# Candidate log for a nanobody against an SMP-30 family protein

The surface that the binder covers is a run of strands, edged by loops, on an SMP-30/gluconolactonase/LRE family protein from Enterobacterales. The sequence used may be a single domain of it.

Target: ANQLGEGPCWHGPEQALYWVDALAPAVHRLDAAGNHDHWVMPEIIGSFVFRRGGGLVGALKTGFATIDLADGAVHTIV

On the target, W10, L17, W19 and L30 offer a broad nonpolar area. Beside it lie the small residues A24, A26, A32, A33 and G34, then a polar strand running from N35 to V40 that includes H36, D37 and H38. Acidic groups are scattered around: E6, D21, D37 and D71.

The binder is a nanobody, numbered here sequentially along its chain.

Starting design: QVQLVESGGGLVQTGDSLRLSCAASGRTSSISLMGWFRQAPGKERELVAAILRSNSSTYYADFAKGRFTISRDNAKNMLYLRMSSLKPEDTAVYYCAAIPSTDTPGPPRTSNYWGQGTQVTVSS

Co-folded model of the target and the binder:
Amino acid sequence: ANQLGEGPCWHGPEQALYWVDALAPAVHRLDAAGNHDHWVMPEIIGSFVFRRGGGLVGALKTGFATIDLADGAVHTIV
Amino acid sequence: QVQLVESGGGLVQTGDSLRLSCAASGRTSSISLMGWFRQAPGKERELVAAILRSNSSTYYADFAKGRFTISRDNAKNMLYLRMSSLKPEDTAVYYCAAIPSTDTPGPPRTSNYWGQGTQVTVSS
């Protein structure tokens, strides 16, 4: 399911919770067992959706970008 | 840096209500999200509910929706879980967790803060 916003948003396939951290521009993931991951972002993300193939599409001030959660790579779309 | 102490667990009967409390101390301003997890004997730990520090947006696991309410009191550095309509399958040790914020580039995984847990036992 597509969910928009800063979170917290559940990602069913991963069984994990995602949110955006306004204190340090970052995407956070917390799985059901309590394992926590984070990715530092180059700027604040206003909203995001999950991609079918993995990762996110985020709304940045500079435009939309894909976010690859394997390494944190951010690629501007527009 | 952050210490968490749960309280409020106990033995209750099916259908009862119970409120869990978690007192946070230390560098609580560095926390991004707080939540409740539970672990029943022989089962993996599972997320129950979470609340975002910045705007109080919440998440609830499906089993908790409509029965449990997470809330916080920032002035007292308290996190709460009000549980109603309790069932025997809610029997577990309940843990308070705090997820740190970070602005440092680094590995994807970081340490979380955990309380020691409080036992909730729901009899049939």

In the starting model, L33 (CDR1) and L52 (CDR2) pack on the target's W19, and Y59 (CDR2) packs on P8, W10 and L17. From CDR3, I99 covers W19, L30 and H36, while S101 hydrogen-bonds to D21. The framework residues F37, L47 and W114 also contribute packing. Structures and binding effects alike are computed; they are plausible, but nobody has measured them.

1. The first candidate carries four CDR3 mutations: P100F, P107Q, P108V and R109G. In the starting design, P100 lightly meets the target's H28 and H36, P107 grazes H38, P108 has no steady partner, and R109 packs on N35. Predicted affinity falls, and the starting design remains the best design so far. F100 keeps only a slight touch on H28, while Q107, V108 and G109 have no lasting contact. New hydrogen bonds do appear, from the backbone of T102 to D21 and from S111 to H36. Losing the arginine side chain, and its packing on N35, may be part of the cost, but the four mutations are not separated.

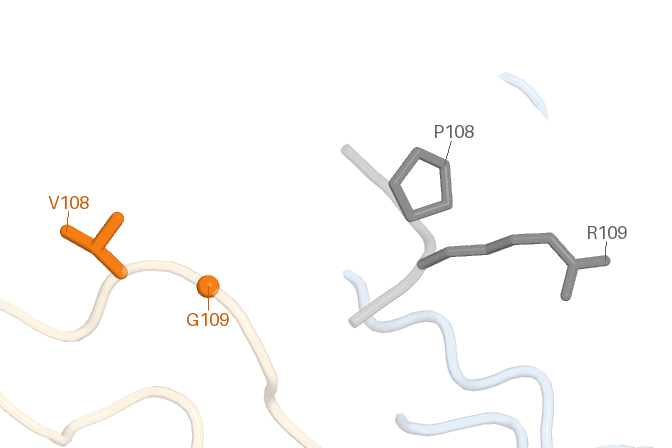
Close-up of R109G and P108V, with the old binder laid onto the new pose: old side chains are gray, new ones orange and target residues blue, though no target residue is close enough to be drawn. Only one of the repeated predictions is pictured each time, with dashes for its possible hydrogen bonds; the text goes by what most predictions agree on, which may be fewer bonds.

2. This candidate combines Y59L in CDR2 with T102N and D103F in CDR3. Y59 packs on the target's P8, W10 and L17, T102 on H38, and D103 on A24. There is a large predicted loss, so the best design so far is unchanged. L59 still meets P8 and W10 and adds C9, but gives up L17; N102 loses H38, and F103 stays on A24. L52 also gains packing on G7. Leucine is smaller than tyrosine and probably covers this nonpolar patch less fully, although the other two mutations may share the blame.

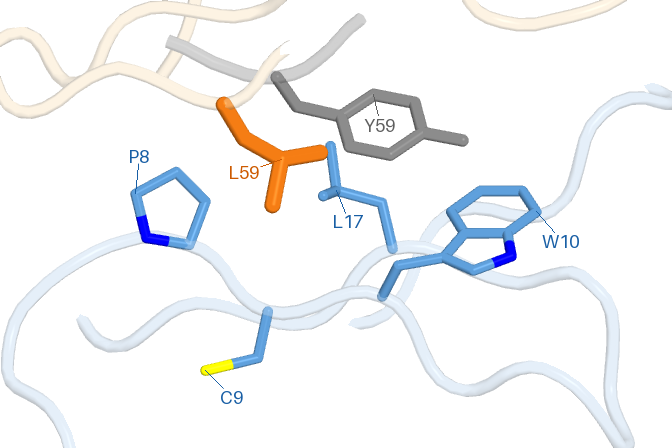
Close-up of Y59L with target residues P8, C9, W10 and L17.

3. Here L52F in CDR2 joins P108M and T110H in CDR3. L52 packs on the target's W19; neither P108 nor T110 has a steady contact in this design. Predicted binding is far weaker, and the candidate is set aside. The model does not place the three new side chains reliably, so their contacts cannot be read. Phenylalanine's extra bulk may be hard to fit at position 52, but that is only a guess.

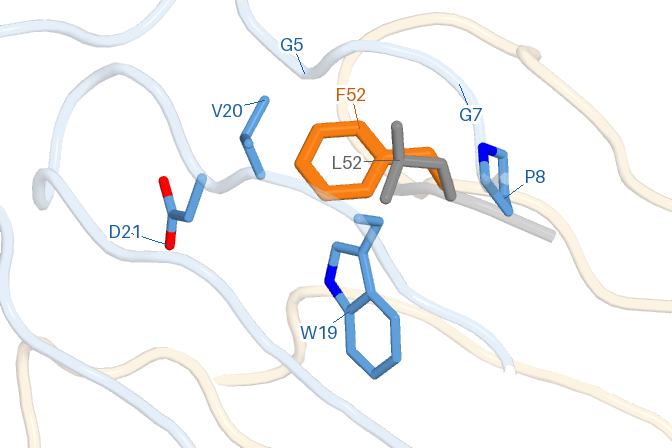
Close-up of L52F with target residues G5, G7, P8, W19, V20 and D21.

4. Two mutations are tried: L33M in CDR1 and T104G in CDR3. L33 packs on the target's W19, and T104 lies loosely against H38 and V40. The pair is predicted to strengthen binding, and this candidate becomes the best design so far, carrying both mutations forward. M33 holds W19 and adds P8, while G104 keeps the same light touches. The backbone of P108 now hydrogen-bonds to H38, and the side chain of R109 to the backbone of H36; the S101 bond to D21 is lost. Methionine's longer, flexible side chain plausibly helps it reach P8, but the share owed to T104G is unknown.

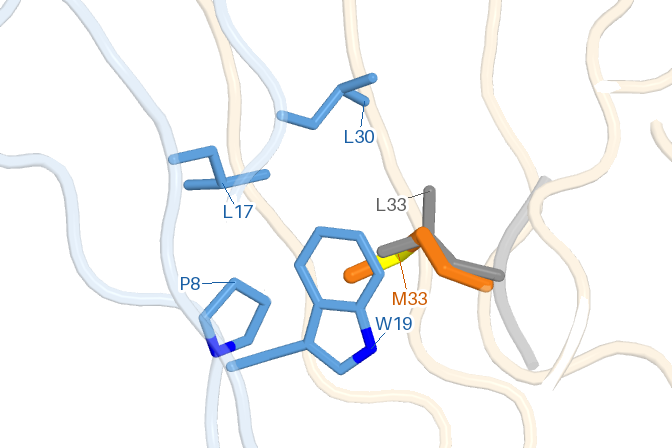
Close-up of L33M with target residues P8, L17, W19 and L30.

5. The mutations are T58A in CDR2 and S101N, P107L and T110G in CDR3. T58 sits near the target's P8, S101 near D21 and H28, and P107 near H38. T110 is bonded to H36 twice, once backbone to backbone and once through its side chain. Predicted affinity drops, and the best design so far stays. A58 remains near P8 and N101 adds a light touch on H38, but L107 has no steady partner and G110 only brushes H36. Nearby, T102 loses its packing on H38 and P108 its backbone bonds there. F37 gains A33, L47 gains A32, and R109 bonds to the backbone of H38. Glycine has no side chain with which to replace threonine's hydrogen bond, which may explain part of the loss.

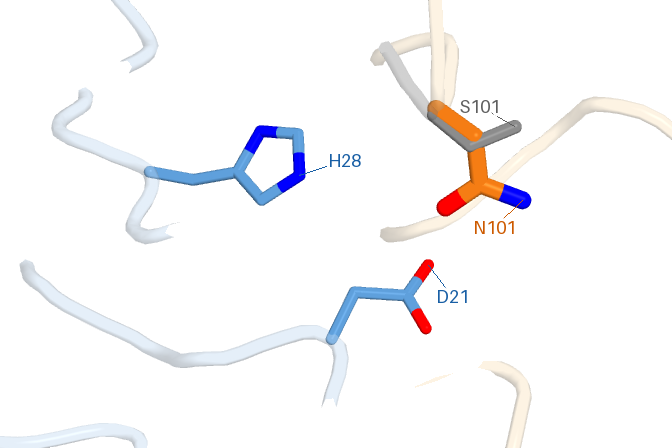
Close-up of S101N with target residues D21 and H28.

6. N55S in CDR2 is combined with I99M and P108G in CDR3. N55 hydrogen-bonds to the target's E6, I99 packs on W19, L30 and H36, and P108 holds H38 through its backbone. Predicted binding is essentially level with the best design so far, which is kept. S55 loses E6, M99 covers the same three residues as before, and G108 retains both backbone bonds. S32 now packs on D21, S101 bonds to D21 and P107 packs on W39, while T110 gives up its bond to H36. These gains and losses may roughly cancel.

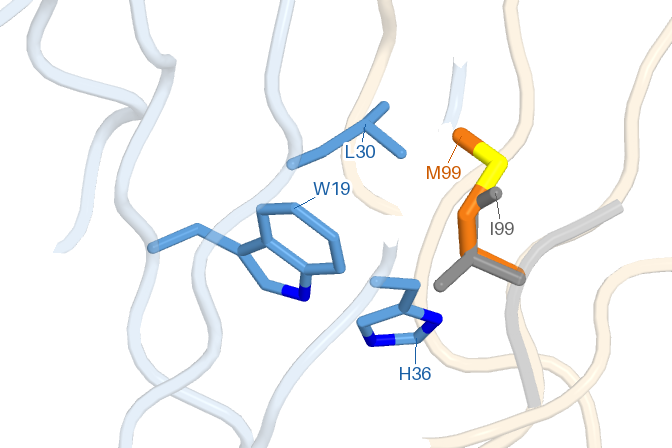
Close-up of I99M with target residues W19, L30 and H36.

7. The next set is L52D in CDR2 with I99L and D103S in CDR3. L52 packs on the target's W19, I99 on W19, L30 and H36, and D103 touches nothing steadily. A large fall in predicted affinity follows, and nothing is carried forward. D52 has no steady contact, L99 keeps W19 and L30 but not H36, and S103 just reaches A24. The whole pose shifts, and T110 loses its bond to H36. A charged aspartate is probably a poor replacement for a nonpolar leucine beside tryptophan, though the three mutations came together.

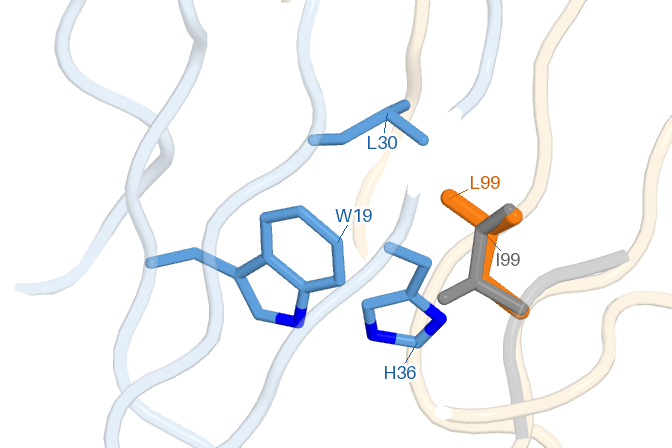
Close-up of I99L with target residues W19, L30 and H36.

8. Two neighbors in CDR3 change: P108D and R109F. P108 bonds to the target's H38 through its backbone. R109 packs on N35 and D37, forms a salt bridge with D37 and hydrogen-bonds to the backbone of H36. The candidate is predicted to weaken binding severely, so the best design so far stands. Neither new side chain is placed reliably. The likeliest cost is charge: phenylalanine cannot form arginine's salt bridge.

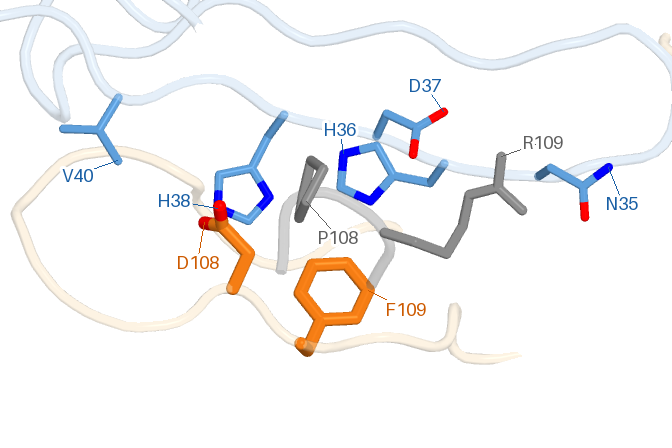
Close-up of R109F and P108D, with the variant laid onto the earlier design's pose, and target residues N35, H36, D37, H38 and V40.

9. I99M and P108G return, now with T102P, all in CDR3. I99 packs on the target's W19, L30 and H36, T102 on H38, and P108 bonds to H38 through its backbone. Predicted binding is stronger, and all three mutations enter the best design so far. M99 and G108 keep their predecessors' contacts, while P102 spreads over A24, A26, H38 and V40. S32 packs on D21, and S101 bonds to D21 and packs on L23; R109 loses the backbone of H36, and T110 loses its bond to H36. Proline's nonpolar ring seems suited to the alanines. Candidate 6 held level with I99M and P108G but also carried N55S, so T102P is a plausible contributor rather than a proven one.

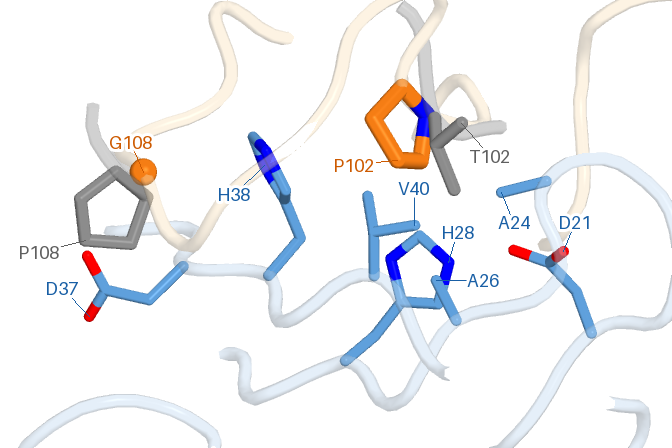
Close-up of T102P and P108G with target residues D21, A24, A26, H28, D37, H38 and V40.

10. Four mutations are made: N55S in CDR2, and D103T, P105G and S111E in CDR3. N55 rests lightly near the target's E6 and P105 near V40; D103 and S111 have no steady contact. There is a predicted gain, and the four mutations join the best design so far. S55 and G105 keep the same faint touches, and T103 and E111 remain without partners. The only new contact is L52 packing on E6. That is too little to explain the improvement, and no single mutation can be credited.

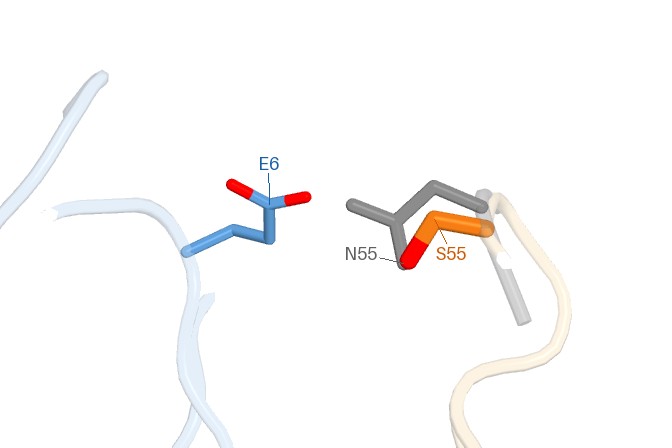
Close-up of N55S with target residue E6.

11. S56G in CDR2 is paired with P107S in CDR3. S56 touches nothing steadily, whereas P107 packs on the target's W39 and D71. Predicted affinity does not move appreciably, and the best design so far is retained. G56 is still without a partner. S107 keeps W39, drops D71 and gains a side-chain hydrogen bond to the backbone of V40. That polar contact may compensate for the lost packing.

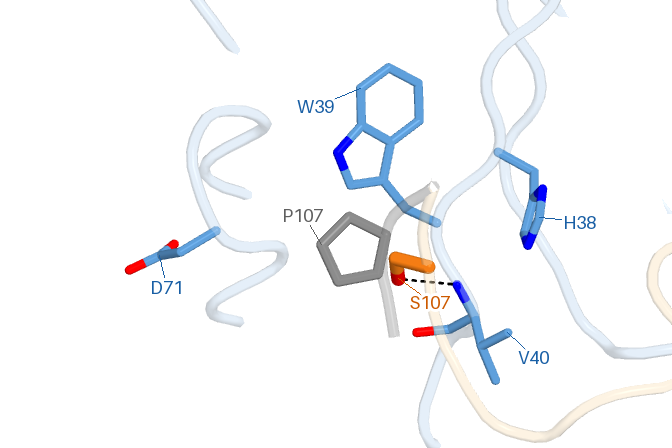
Close-up of P107S with target residues H38, W39, V40 and D71.

12. Both mutations fall in CDR1: S29N and S32T. S29 sits close to the target's L23, while S32 hydrogen-bonds to W19 and packs on D21. Predicted binding is about the same, so neither mutation is adopted. N29 stays near L23. T32 keeps the bond to W19 and packs on W19, D21 and H28. Threonine, like serine, has a hydroxyl group, which probably lets it fill the same role.

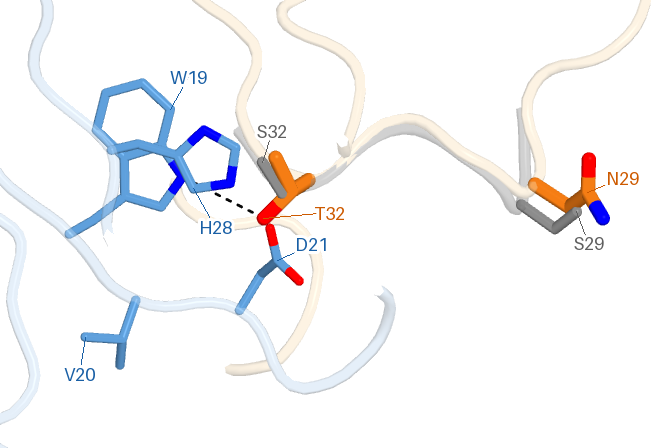
Close-up of S32T and S29N with target residues W19, V20, D21 and H28.

13. This candidate has M33W in CDR1, S57A in CDR2, and M99S and G105W in CDR3. M33 packs on the target's P8 and W19, S57 lies near E6, G7 and P8, M99 covers W19, L30 and H36, and G105 grazes V40. Predicted affinity falls sharply, and the best design so far is untouched. W33 packs on W19 and L30 and bonds to H36 but leaves P8; S99 has only a hydrogen bond to H36. A57 packs on P8, W105 on V40, and P102 adds H28. S32 loses W19 and D21, and L52 loses E6. Serine is probably too small and polar to replace methionine over this nonpolar area.

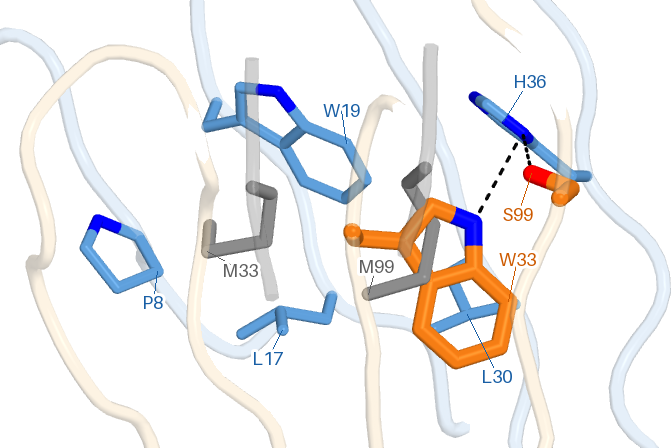
Close-up of M33W and M99S with target residues P8, L17, W19, L30 and H36.

14. P102L and P107K are tested together in CDR3. P102 packs on the target's A24, A26 and H38, and P107 on W39 and D71. The pair is predicted to weaken binding, and the best design so far holds. L102 makes only light contact with A24 and H38. K107 keeps W39 and D71, packs on A70 and bonds to its backbone. G106 exchanges its bond to H38 for one to V40, and S101 loses L23. The weaker packing at position 102 may outweigh what lysine gains.

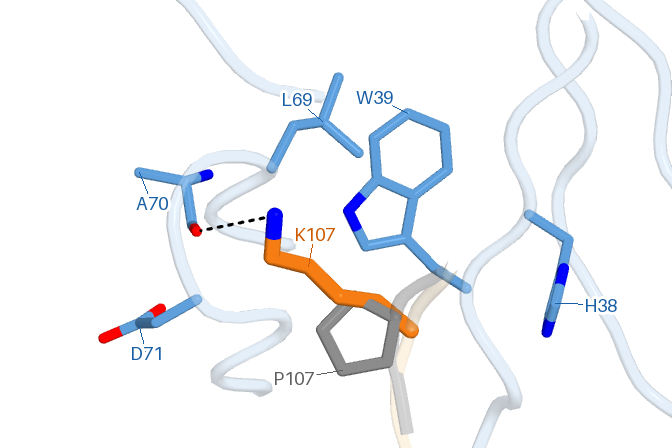
Close-up of P107K with target residues H38, W39, L69, A70 and D71.

15. Y59W in CDR2 accompanies G104L, G105V and T110D in CDR3. Y59 packs on the target's P8, W10 and L17; G104 lies near H38 and V40, and G105 near V40. T110 pairs with H36 backbone to backbone, packs on it and bonds to H38. The result is a predicted loss, and no mutation is kept. Yet W59 holds all three of its partners, L104 and V105 keep their light touches, and D110 retains its bonds while adding packing on H38. L47 even gains L30. The contacts do not explain the decline.

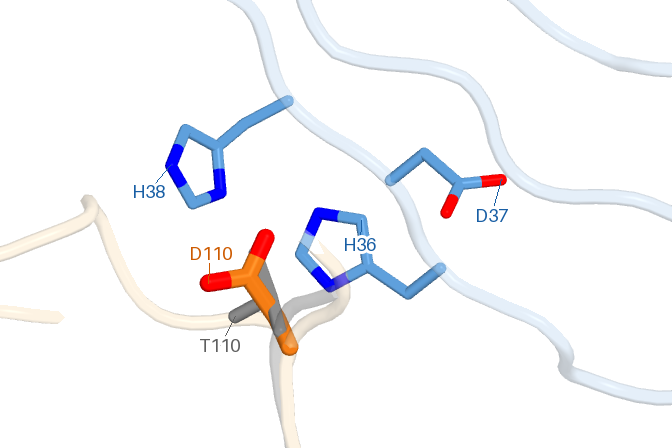
Close-up of T110D with target residues H36, D37 and H38.

16. S30G and S32A in CDR1 are combined with A50S and L52W in CDR2. S30 is near the target's L23 and A50 near L17; S32 bonds to W19 and packs on D21, and L52 packs on E6, P8 and W19. Predicted binding is much weaker, leaving the best design so far in place. G30 and A32 have no steady contact, S50 stays near L17, and W52 keeps P8 and W19 but not E6. L47 loses L17, Y59 loses P8 and S101 loses L23. Alanine lacks the hydroxyl needed for serine's hydrogen bond, a likely part of the loss.

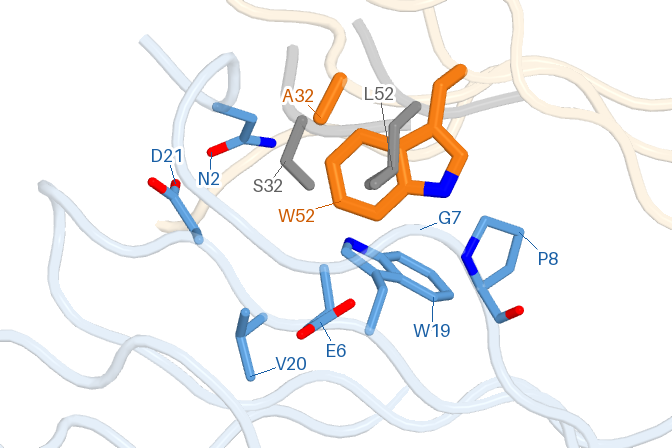
Close-up of L52W and S32A with target residues N2, E6, G7, P8, W19, V20 and D21.

The overall best is candidate 10, with predicted binding far stronger than the starting design's. It combines L33M, N55S, I99M, T102P, D103T, T104G, P105G, P108G and S111E.

Final design: QVQLVESGGGLVQTGDSLRLSCAASGRTSSISMMGWFRQAPGKERELVAAILRSSSSTYYADFAKGRFTISRDNAKNMLYLRMSSLKPEDTAVYYCAAMPSPTGGGPGRTENYWGQGTQVTVSS

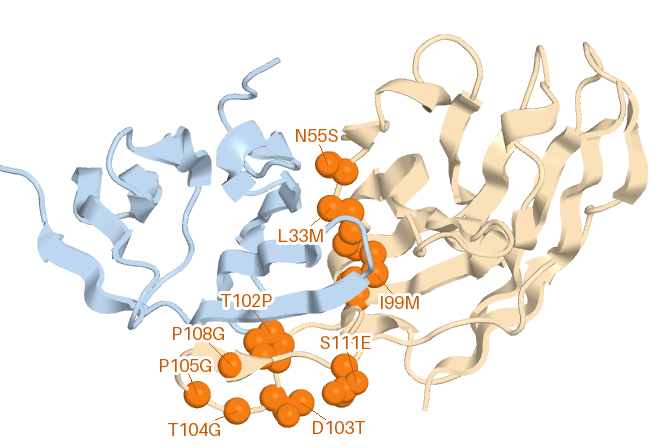
The whole final complex, with the target in pale blue, the binder in pale orange and the side chains that differ from the start as orange spheres.

What this target wants, as far as the predictions go, is a nonpolar center with well-placed polar contacts around it. Over W19 and its neighbors, they favor methionine at 33, leucine at 52 and isoleucine or methionine at 99. Phenylalanine, aspartate and tryptophan at 52 all appear in much weaker candidates, as does serine at 99, though always alongside other mutations. Tyrosine remains the favored choice at 59, over P8, W10 and L17.

Near D21 and W19, a small hydroxyl side chain suits position 32, where serine and threonine look interchangeable; serine is also the safer choice at 101. Proline at 102 fits the alanine patch better than leucine appears to. Along the H36 to H38 strand, the predictions favor threonine at 110 and glycine at 108, where the backbone does the bonding. Glycine is also the choice at 104 and 105, since bulkier replacements came with losses. Position 107 accepts proline or serine.

The main things to avoid are a charge against W19, lost packing at 99 and lost hydrogen bonds at 32 or 110. Most mutations were tested in groups, so these preferences are leads for single-mutation tests, not settled rules.